Designing a nanobody against an immunity 8 family protein

The target is an immunity 8 family protein from Betaproteobacteria: MRAQLKEMYSLQIPEMLKDFRPEASRNFGISIRLMIGPEGADQSESFDILVCTPTWIQDRLREEGCIWGRHMLITQEYDYKLILQSLSAYISSCTGKDWDEVANKVARIAAWEFEDYRPLN

The starting nanobody, numbered sequentially along its chain, is: EVQLQASGGGLVQAGGSLRLSCAASGRTFSIHAMAWFRQAPGKEREFVTAISLELGSTSYTDSVKGRFTISRDNAKNTVYLEMNSLKPEDTAVYYCATAGKGRSLFGLSPSEVDYWGQGTQVTVSS

Modelled complex:
């Protein structure tokens, strides 16, 4: 079983990410929702990642003192093709015997909606 | 406001083919997915297929898998539905539809649709 990126969008941005033009290409931070599911299947689950720049991180540090560095893709500037290629390359490398194994590997880079979920019996 | 213009319907014999098109105009930047629905006489409007405009991911209702193909031309804000091996049960008014972000492509419900196009009649004779 292999992960496949099915959809990519941000709740902060009304347009498609390929058409998005931040006011400052070297100073932005946006949350991107990744819909990821098994290759060849229709199902997908949500994984959220923060895509941001070093300048954005520095500004946040000035305001907050410290920030947690989980689930971030750090890029020098907004480059849609580079972001998509980087995400797709990691996601397509996530393989396993079942979806839980695959999703846990994806969860290393993005916040999985079912992270730490324990189903009731 | 978004306007959807569907065309390409008609009468065809069973086993035949048709190609539908749907062009979007107006404030199209908020469109994240486009879909086809159909409504047979006396039945509710049902999902047929959808395509994501960002990554091109597609979904199909089971009864059309392998026979219908959705595609897009983002430069023209247009989606196409290639319908092959048509059956009399495919007879319906076909509607183009749009959806915003965060909608499931699999089994998109009519209540999740943002804008509807005018229907185009497809009639498949036996």
């Amino acid at each position: 079983m292999r992960a496949q990126l099915k959809e990519m969008y941000s709740l902060q941005i009304p347009e498609m990410l390929k058409d998005f033009r931040p006011e400052a290409s070297r100073n932005f931070g946006i949350s991107i929702r990744l819909m990821i599911g098994p290759e060849g299947a229709d199902q997908s689950e949500s994984f959220d990642i923060l895509v941001c720049t070093p300048t954005w991180i520095q500004d946040r540090l000035r305001e907050e003192g410290c920030i947690w560095g989980r689930h971030m893709l750090i890029t020098q500037e907004y480059d849609y093709k580079l972001i998509l290629q980087s995400l797709s390359a990691y996601i397509s490398s996530c393989t396993g015997k079942d979806w839980d194994e695959v999703a846990n590997k994806v969860a290393r880079i993005a916040a999985w909606e079912f992270e730490d979920y324990r189903p009731l019996n | 406001e978004v306007q959807l213009q569907a065309s390409g319907g008609g009468l065809v014999q069973a086993g035949g083919s048709l190609r539908l098109s749907c062009a979007a105009s107006g404030r199209t930047f908020s469109i994240h997915a486009m879909a086809w629905f159909r409504q047979a006489p006396g039945k509710e409007r049902e999902f047929v297929t959808a395509i994501s405009l960002e990554l091109g991911s597609t979904s199909y209702t089971d009864s059309v898998k392998g026979r219908f193909t959705i595609s897009r031309d983002n430069a023209k804000n247009t989606v196409y539905l290639e319908m092959n091996s048509l059956k009399p049960e495919d007879t319906a008014v076909y509607y183009c539809a749009t959806a915003g972000k965060g909608r499931s492509l699999f089994g998109l419900s009519p209540s999740e649709v943002d804008y509807w196009g005018q229907g185009t009649q497809v009639t498949v004779s036996s």

Nothing here is measured; every structure and every effect on binding is a computed prediction.

Problem. The starting nanobody is the first template, meaning the best design so far. Its Glu54 hydrogen-bonds to the target's Tyr80 and the backbone of Leu17 and Lys18, and its Ser57 to the backbone of target Lys6. What's the likely effect of E54W with S57E?

Solution. Likely a large loss in binding, and no reliable complex emerges. Tryptophan cannot accept hydrogen bonds as glutamate does, though the new charge at 57 may share the blame.

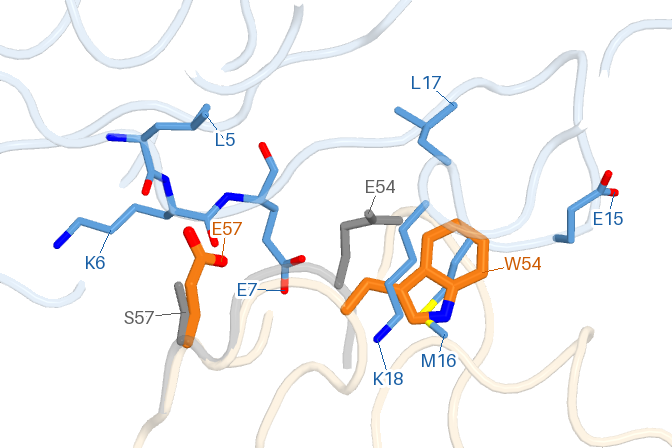
E54W and S57E overlaid on the template's pose, with old side chains gray, new ones orange and target residues, including Lys6, Leu17 and Lys18, blue. Dashes in these pictures mark polar contacts in a single prediction; the text goes by what most predictions agree on, which may be fewer bonds.

Problem. Binder Phe29 rests on target Pro14, while Lys101 lies against target Tyr9 and bonds to the backbone of Ser10 and Ile13. F29K and K101I, plus E54M at the hydrogen-bonding glutamate: keep or toss?

Solution. Toss; predicted binding is far worse, with no dependable pose. Methionine also lacks glutamate's carboxylate, a plausible but unisolated cause.

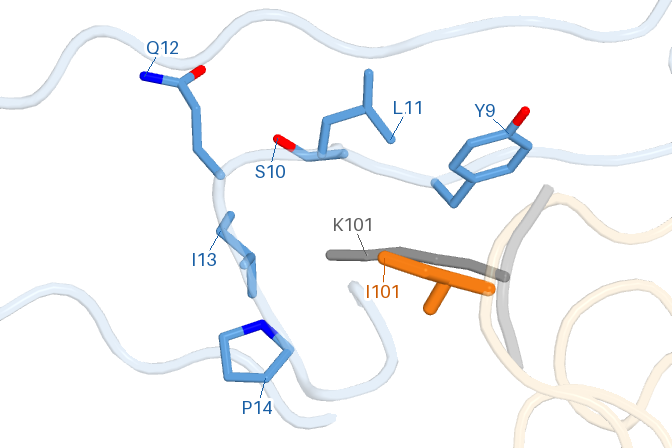
K101I overlaid on the template's pose, near target Tyr9, Ser10 and Ile13.

Problem. Binder Ile31 grazes target Met16, Ser57 bonds to target Lys6, and Phe106 leans on target Asp42. Is the I31A, S57P, F106Y variant predicted to be the better binder?

Solution. No, it is predicted far worse, and its placement is uncertain. Proline is a reasonable suspect, since it removes a hydroxyl and constrains the backbone.

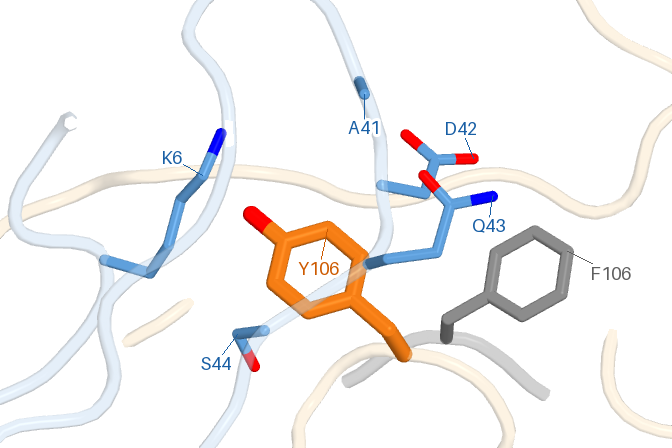
F106Y beside target Lys6, Asp42 and Ser44.

Problem. Binder His32 lightly touches target Pro14, Glu15 and Met16, beside the stretch that Glu54 grips. What do H32I and E54W do to binding?

Solution. They are predicted to weaken it greatly, leaving no credible pose. Every design lacking Glu54 has now fared badly, which suggests that its hydrogen bonds anchor the binder.

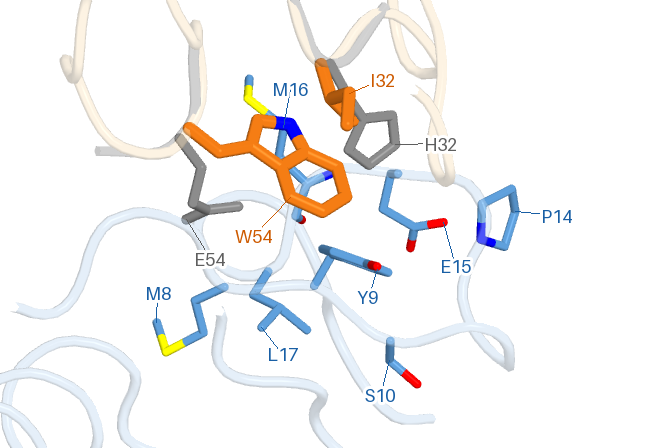
E54W and H32I overlaid on the template's pose, near target Pro14 through Leu17.

Problem. Binder Phe29 covers target Pro14, and Leu105 only brushes target Glu7. What's the likely effect of F29S with L105I?

Solution. Likely a gain in binding, and this becomes the template. Ser29 barely reaches target Pro14 and Glu15, but Ile105 settles against target Glu7 and bonds to it through its own backbone. Binder Phe106 gains target Ser44, while Leu53 leaves target Met16. Better seating of the CDR3 loop may outweigh the lost packing.

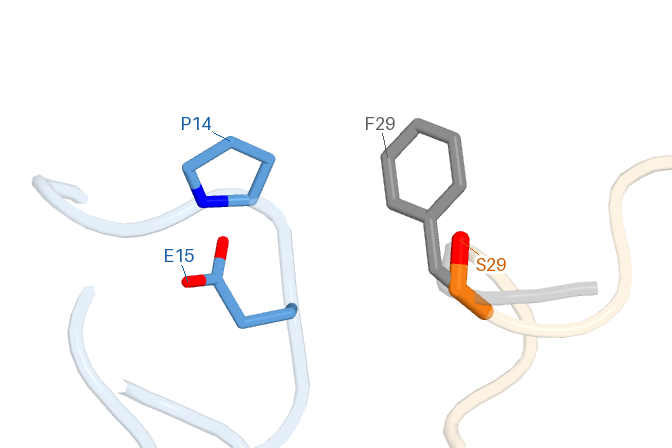
F29S beside target Pro14 and Glu15.

Problem. Binder Ser52 skims target Lys6 and Glu7, Ser57 holds target Lys6, and Lys101 engages target Tyr9, Ser10 and Ile13. S52N, S57T and K101A: keep or toss?

Solution. Keep; predicted binding improves, giving a new template. Asn52 packs against target Glu7, and both it and binder Ser104 hydrogen-bond to that residue. Thr57 preserves serine's contacts, Ala101 keeps target Tyr9 but loses the backbone bonds, and Leu53 regains target Met16. Neutral donors around the Glu7 carboxylate probably repay that loss.

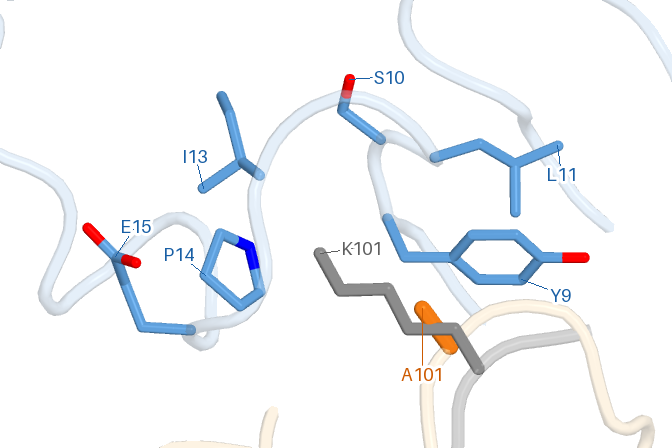
K101A beside target Tyr9, Ser10 and Ile13.

Problem. Binder Leu55 nestles among target Leu5, Glu7 and Leu84, Ser104 bonds to target Glu7, and Phe106 spans target Lys6 and the Asp42 to Ser44 loop. Is the L55F, S104H, F106W variant predicted to bind better?

Solution. No, far worse, with no trustworthy complex. Enlarging three interface side chains at once may overcrowd the site.

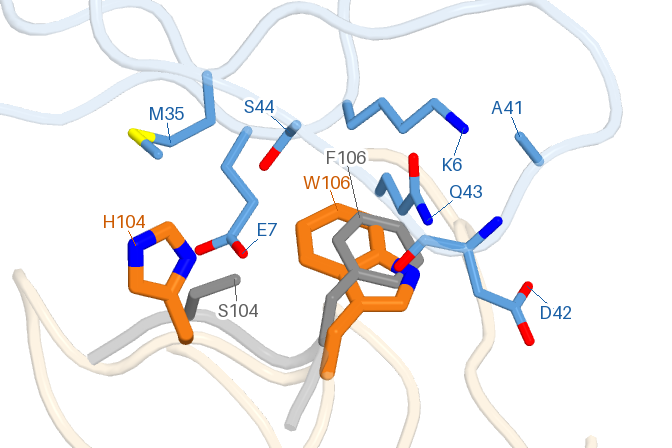
F106W and S104H near target Lys6, Glu7 and Asp42.

Problem. Binder Thr57 and Phe106 both lie against target Lys6, and Arg103 hardly meets target Glu7. What do T57N, R103Y and F106I do to binding?

Solution. They weaken predicted binding sharply, and no clear pose remains. Losing both the hydroxyl and the flat ring around target Lys6 could be responsible.

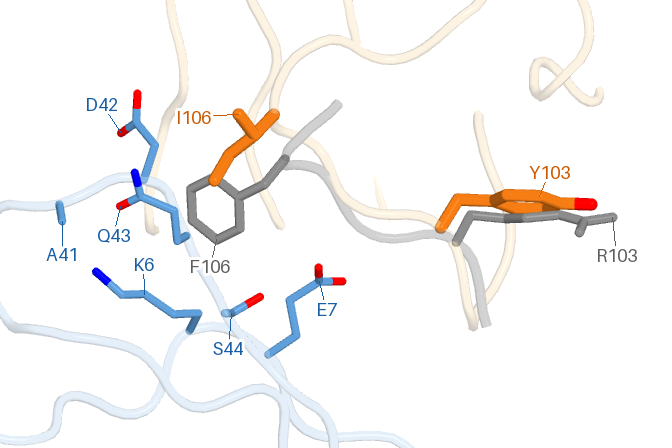
F106I and R103Y near target Lys6, Glu7 and Asp42.

Problem. Binder Ser29 sits loosely by target Pro14 through Met16, while Phe106 covers target Lys6 and the Asp42 loop. What's the likely effect of S29G with F106G?

Solution. Likely a loss in binding. Gly29 just grazes target Glu15, and Gly106 target Asp42. Binder Ile105 slips from target Glu7 to Lys6, and Gly102 takes over its backbone bond. The missing ring is the likeliest cause, since glycine offers nothing to fill its space.

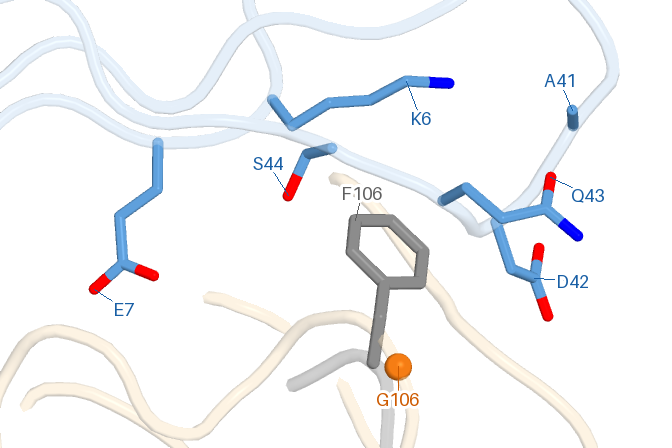
F106G beside target Lys6 and Asp42 through Ser44.

Problem. Binder Ser30 brushes target Pro14, His32 bonds to that proline's backbone and rests on target Met16, and Arg103 skims target Glu7. S30Y, H32Y and R103M: keep or toss?

Solution. Toss; computed binding is much worse. Tyr30 lies on target Pro14 and Glu15, Tyr32 engages target Tyr9, Glu15 and Met16, and Met103 stays peripheral. However, binder Leu53 and Glu54 lose their packing against target Met16, as does Asn52 against target Glu7. The tyrosines may win their contacts at the expense of the CDR2 loop.

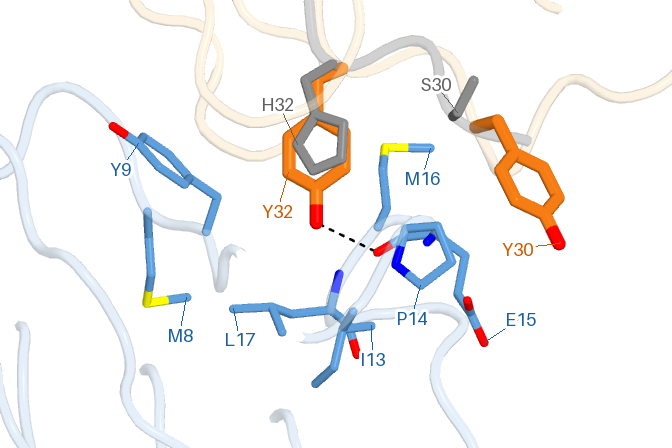
H32Y and S30Y near target Tyr9, Pro14, Glu15 and Met16.

Problem. Binder Leu55 fits against target Leu5, Glu7 and Leu84, whereas Ser29 only skirts target Pro14 through Met16, and Gly102 target Tyr9 and Leu11. Is the S29A, L55F, G102I variant predicted to be the better binder?

Solution. No, predicted worse. Phe55 adds target Lys6 and Met8, Ile102 reaches target Leu11, and Ala29 touches little. Yet binder His32 loses its hold on target Pro14 and Met16, and Leu53 also leaves Met16. Again, added bulk seems to unseat contacts elsewhere.

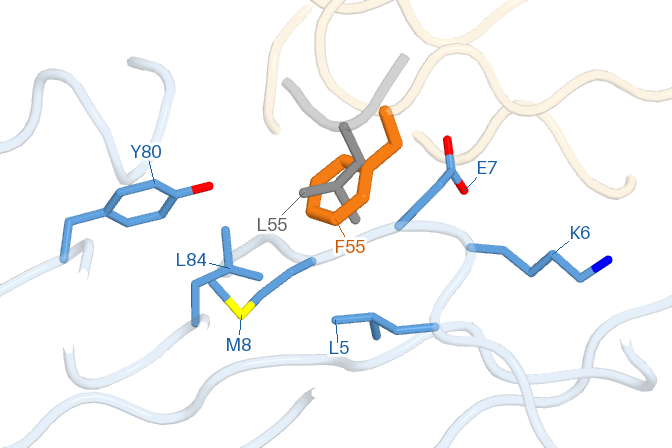
L55F among target Leu5, Met8 and Leu84.

Problem. Binder Ser30 barely meets target Pro14, Ala33 has no steady partner, and Leu53 rests on target Met16. What do S30I, A33I and L53R do to binding?

Solution. They strengthen predicted binding, and this design becomes the template. Ile30 packs against target Pro14, Ile33 grazes target Glu7, and Arg53 retains target Met16. Binder Arg27 gains a salt bridge to target Glu15, and Ser29 meets target Glu15 and Asp19, although binder Tyr60 loses a backbone bond to target Asp42. A nonpolar contact on the proline plausibly draws the CDR1 loop closer.

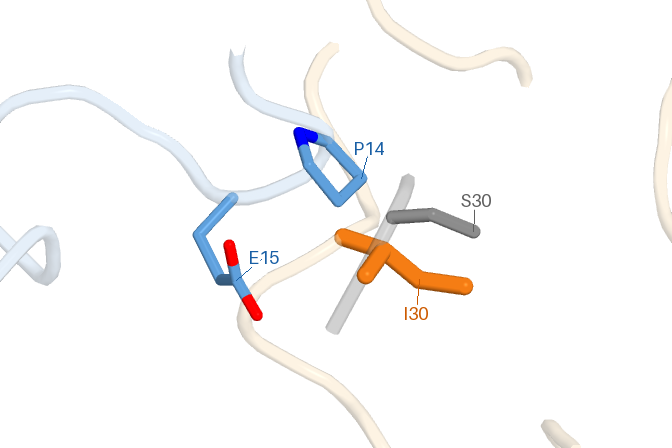
S30I beside target Pro14 and Glu15.

Problem. Binder Arg53 lies on target Met16, Thr57 on target Lys6, and Phe106 across that lysine and the Asp42 loop. What's the likely effect of R53M, T57S and F106K?

Solution. Likely a loss in binding. Met53 loosens from target Met16, while Ser57 keeps threonine's contacts. Lys106 forms a salt bridge with target Asp42 but abandons the ring's other partners, so a charge pair may be a poor exchange for broad packing.

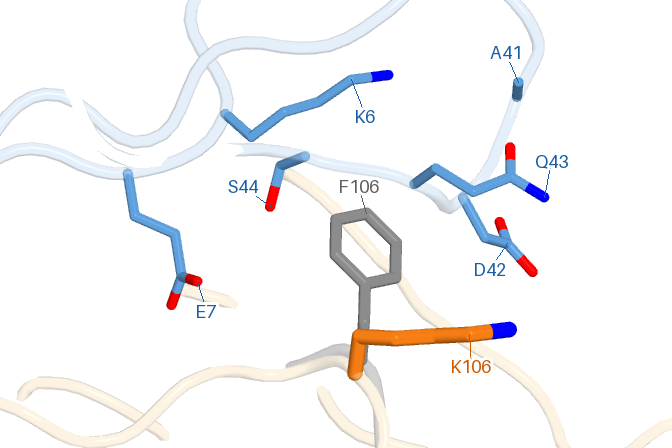
F106K beside target Lys6 and Asp42.

Problem. Binder Asn52 presses on target Glu7, Arg53 on target Met16, and Phe106 on target Lys6 and the Asp42 loop. N52S, R53M and F106Y: keep or toss?

Solution. Either; predicted binding is about the same, so the template stays. Ser52 largely withdraws, but Met53 holds target Met16 and bonds through its backbone to target Lys18. Tyr106 keeps the ring's contacts and hydrogen-bonds to target Lys6. These changes may cancel, and tyrosine now looks an unlikely cause of the earlier loss alongside I31A and S57P.

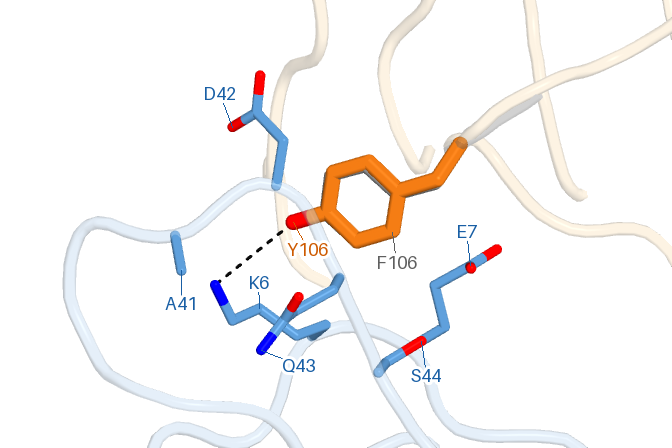
F106Y among target Lys6, Asp42, Gln43 and Ser44.

Problem. Binder Ser29 touches target Glu15 and Asp19 and pairs backbones with Met16, while Ile105 holds target Glu7. Is the S29N, I105K variant predicted to bind better?

Solution. No, far worse. Asn29 keeps target Met16 and Asp19, but binder Arg27 loses its salt bridge. Lys105 lies against target Met35 instead of pairing with Glu7. Binder Asn52 and Ser104 also lose contacts with that glutamate, and a new backbone bond from Gly102 apparently cannot compensate.

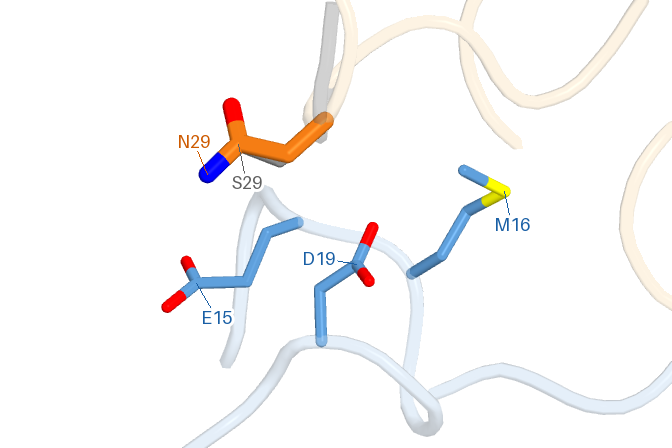
S29N beside target Glu15, Met16 and Asp19.

Problem. Binder Arg27 pairs with target Glu15, Asn52 meets target Glu7, and Gly102 skims target Tyr9 and Leu11. What do R27L, N52T and G102Y do to binding?

Solution. They greatly weaken modelled binding, and the pose shifts. Thr52 and the backbone of binder Arg53 and Glu54 bond to target Glu7, but Leu27 and Tyr102 make only glancing contact. Binder Ser29 and Ile30 lose their hold on target Met16, Asp19 and Pro14. The missing salt bridge or the bulk at 102 could be dislodging CDR1.

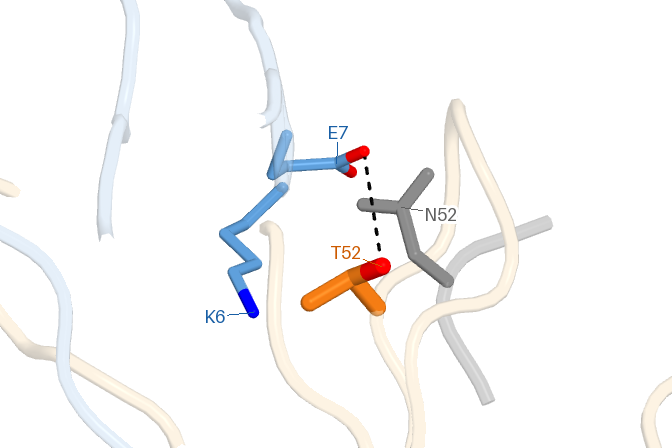
N52T beside target Lys6 and Glu7.

Problem. Binder Asn52 adjoins target Glu7, Leu55 sits against target Leu5, Glu7 and Leu84, and Phe106 covers target Lys6 and the Asp42 loop. What's the likely effect of N52E, L55R and F106L?

Solution. Likely a large loss in binding, with no reliable pose. Each could hurt: Glu52 would face a like charge, Arg55 would put a charge among leucines, and Leu106 lacks the ring.

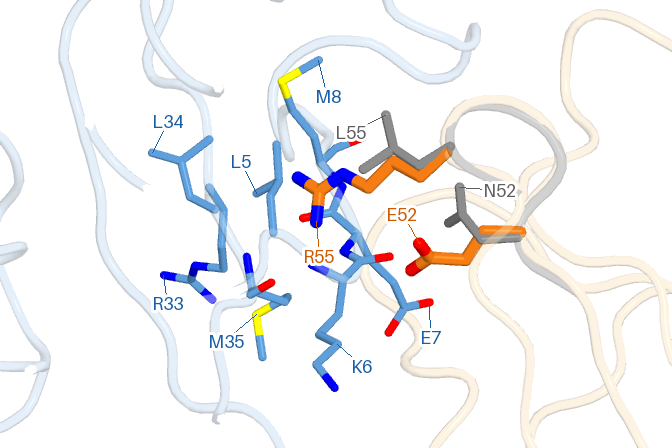
L55R and N52E overlaid on the template's pose, near target Leu5, Glu7 and Met8.

Problem. Binder Asn52 packs against target Glu7, and Thr57 rests on target Lys6 and bonds to its backbone. N52S and T57S: keep or toss?

Solution. Toss; predicted binding worsens. Ser52 barely reaches the target, while Ser57 keeps the same contacts. Lost packing at 52 may matter, but N52S was tolerated in other company, so threonine's methyl group may also help in a way the contacts do not reveal.

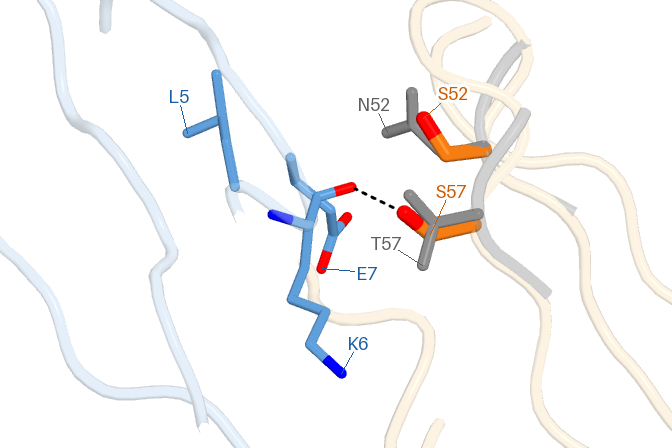
T57S and N52S beside target Leu5, Lys6 and Glu7.

The best design carries F29S, S30I, A33I, S52N, L53R, S57T, K101A and L105I. It has a confidently modelled interface and is predicted to bind far better than the start: EVQLQASGGGLVQAGGSLRLSCAASGRTSIIHIMAWFRQAPGKEREFVTAINRELGTTSYTDSVKGRFTISRDNAKNTVYLEMNSLKPEDTAVYYCATAGAGRSIFGLSPSEVDYWGQGTQVTVSS

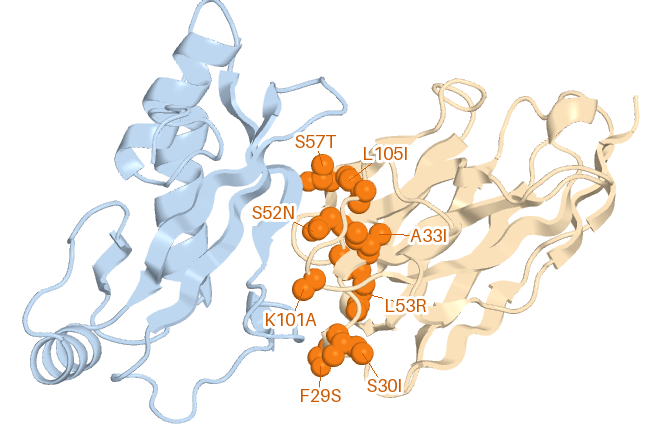
The final complex, with the target pale blue, the binder pale orange and side chains that differ from the start as orange spheres.

Because substitutions always come in groups here, the lessons for single positions are inferences. The predictions favor keeping binder Glu54 to accept hydrogen bonds from target Leu17, Lys18 and Tyr80, with a moderately sized nonpolar Leu55 against target Leu5 and Leu84. They favor surrounding target Glu7 with the binder's neutral Asn52, Ser104 and Ile105, and meeting target Lys6 with Thr57. Position 106 suits phenylalanine or tyrosine, spread over that lysine and the Asp42 loop, where binder Lys65 supplies a salt bridge.

Along target Pro14 through Asp19, the predictions favor the binder's positive Arg27, small Ser29, nonpolar Ile30 and hydrogen-bonding His32, with Arg53 lying on target Met16. Alanine suffices at 101 against target Tyr9. They disfavor replacing Glu54, removing the ring at 106, introducing charges at 52, 55, 57 or 105, and adding bulk at 32, 55 or 102, where new contacts can come at the cost of established ones.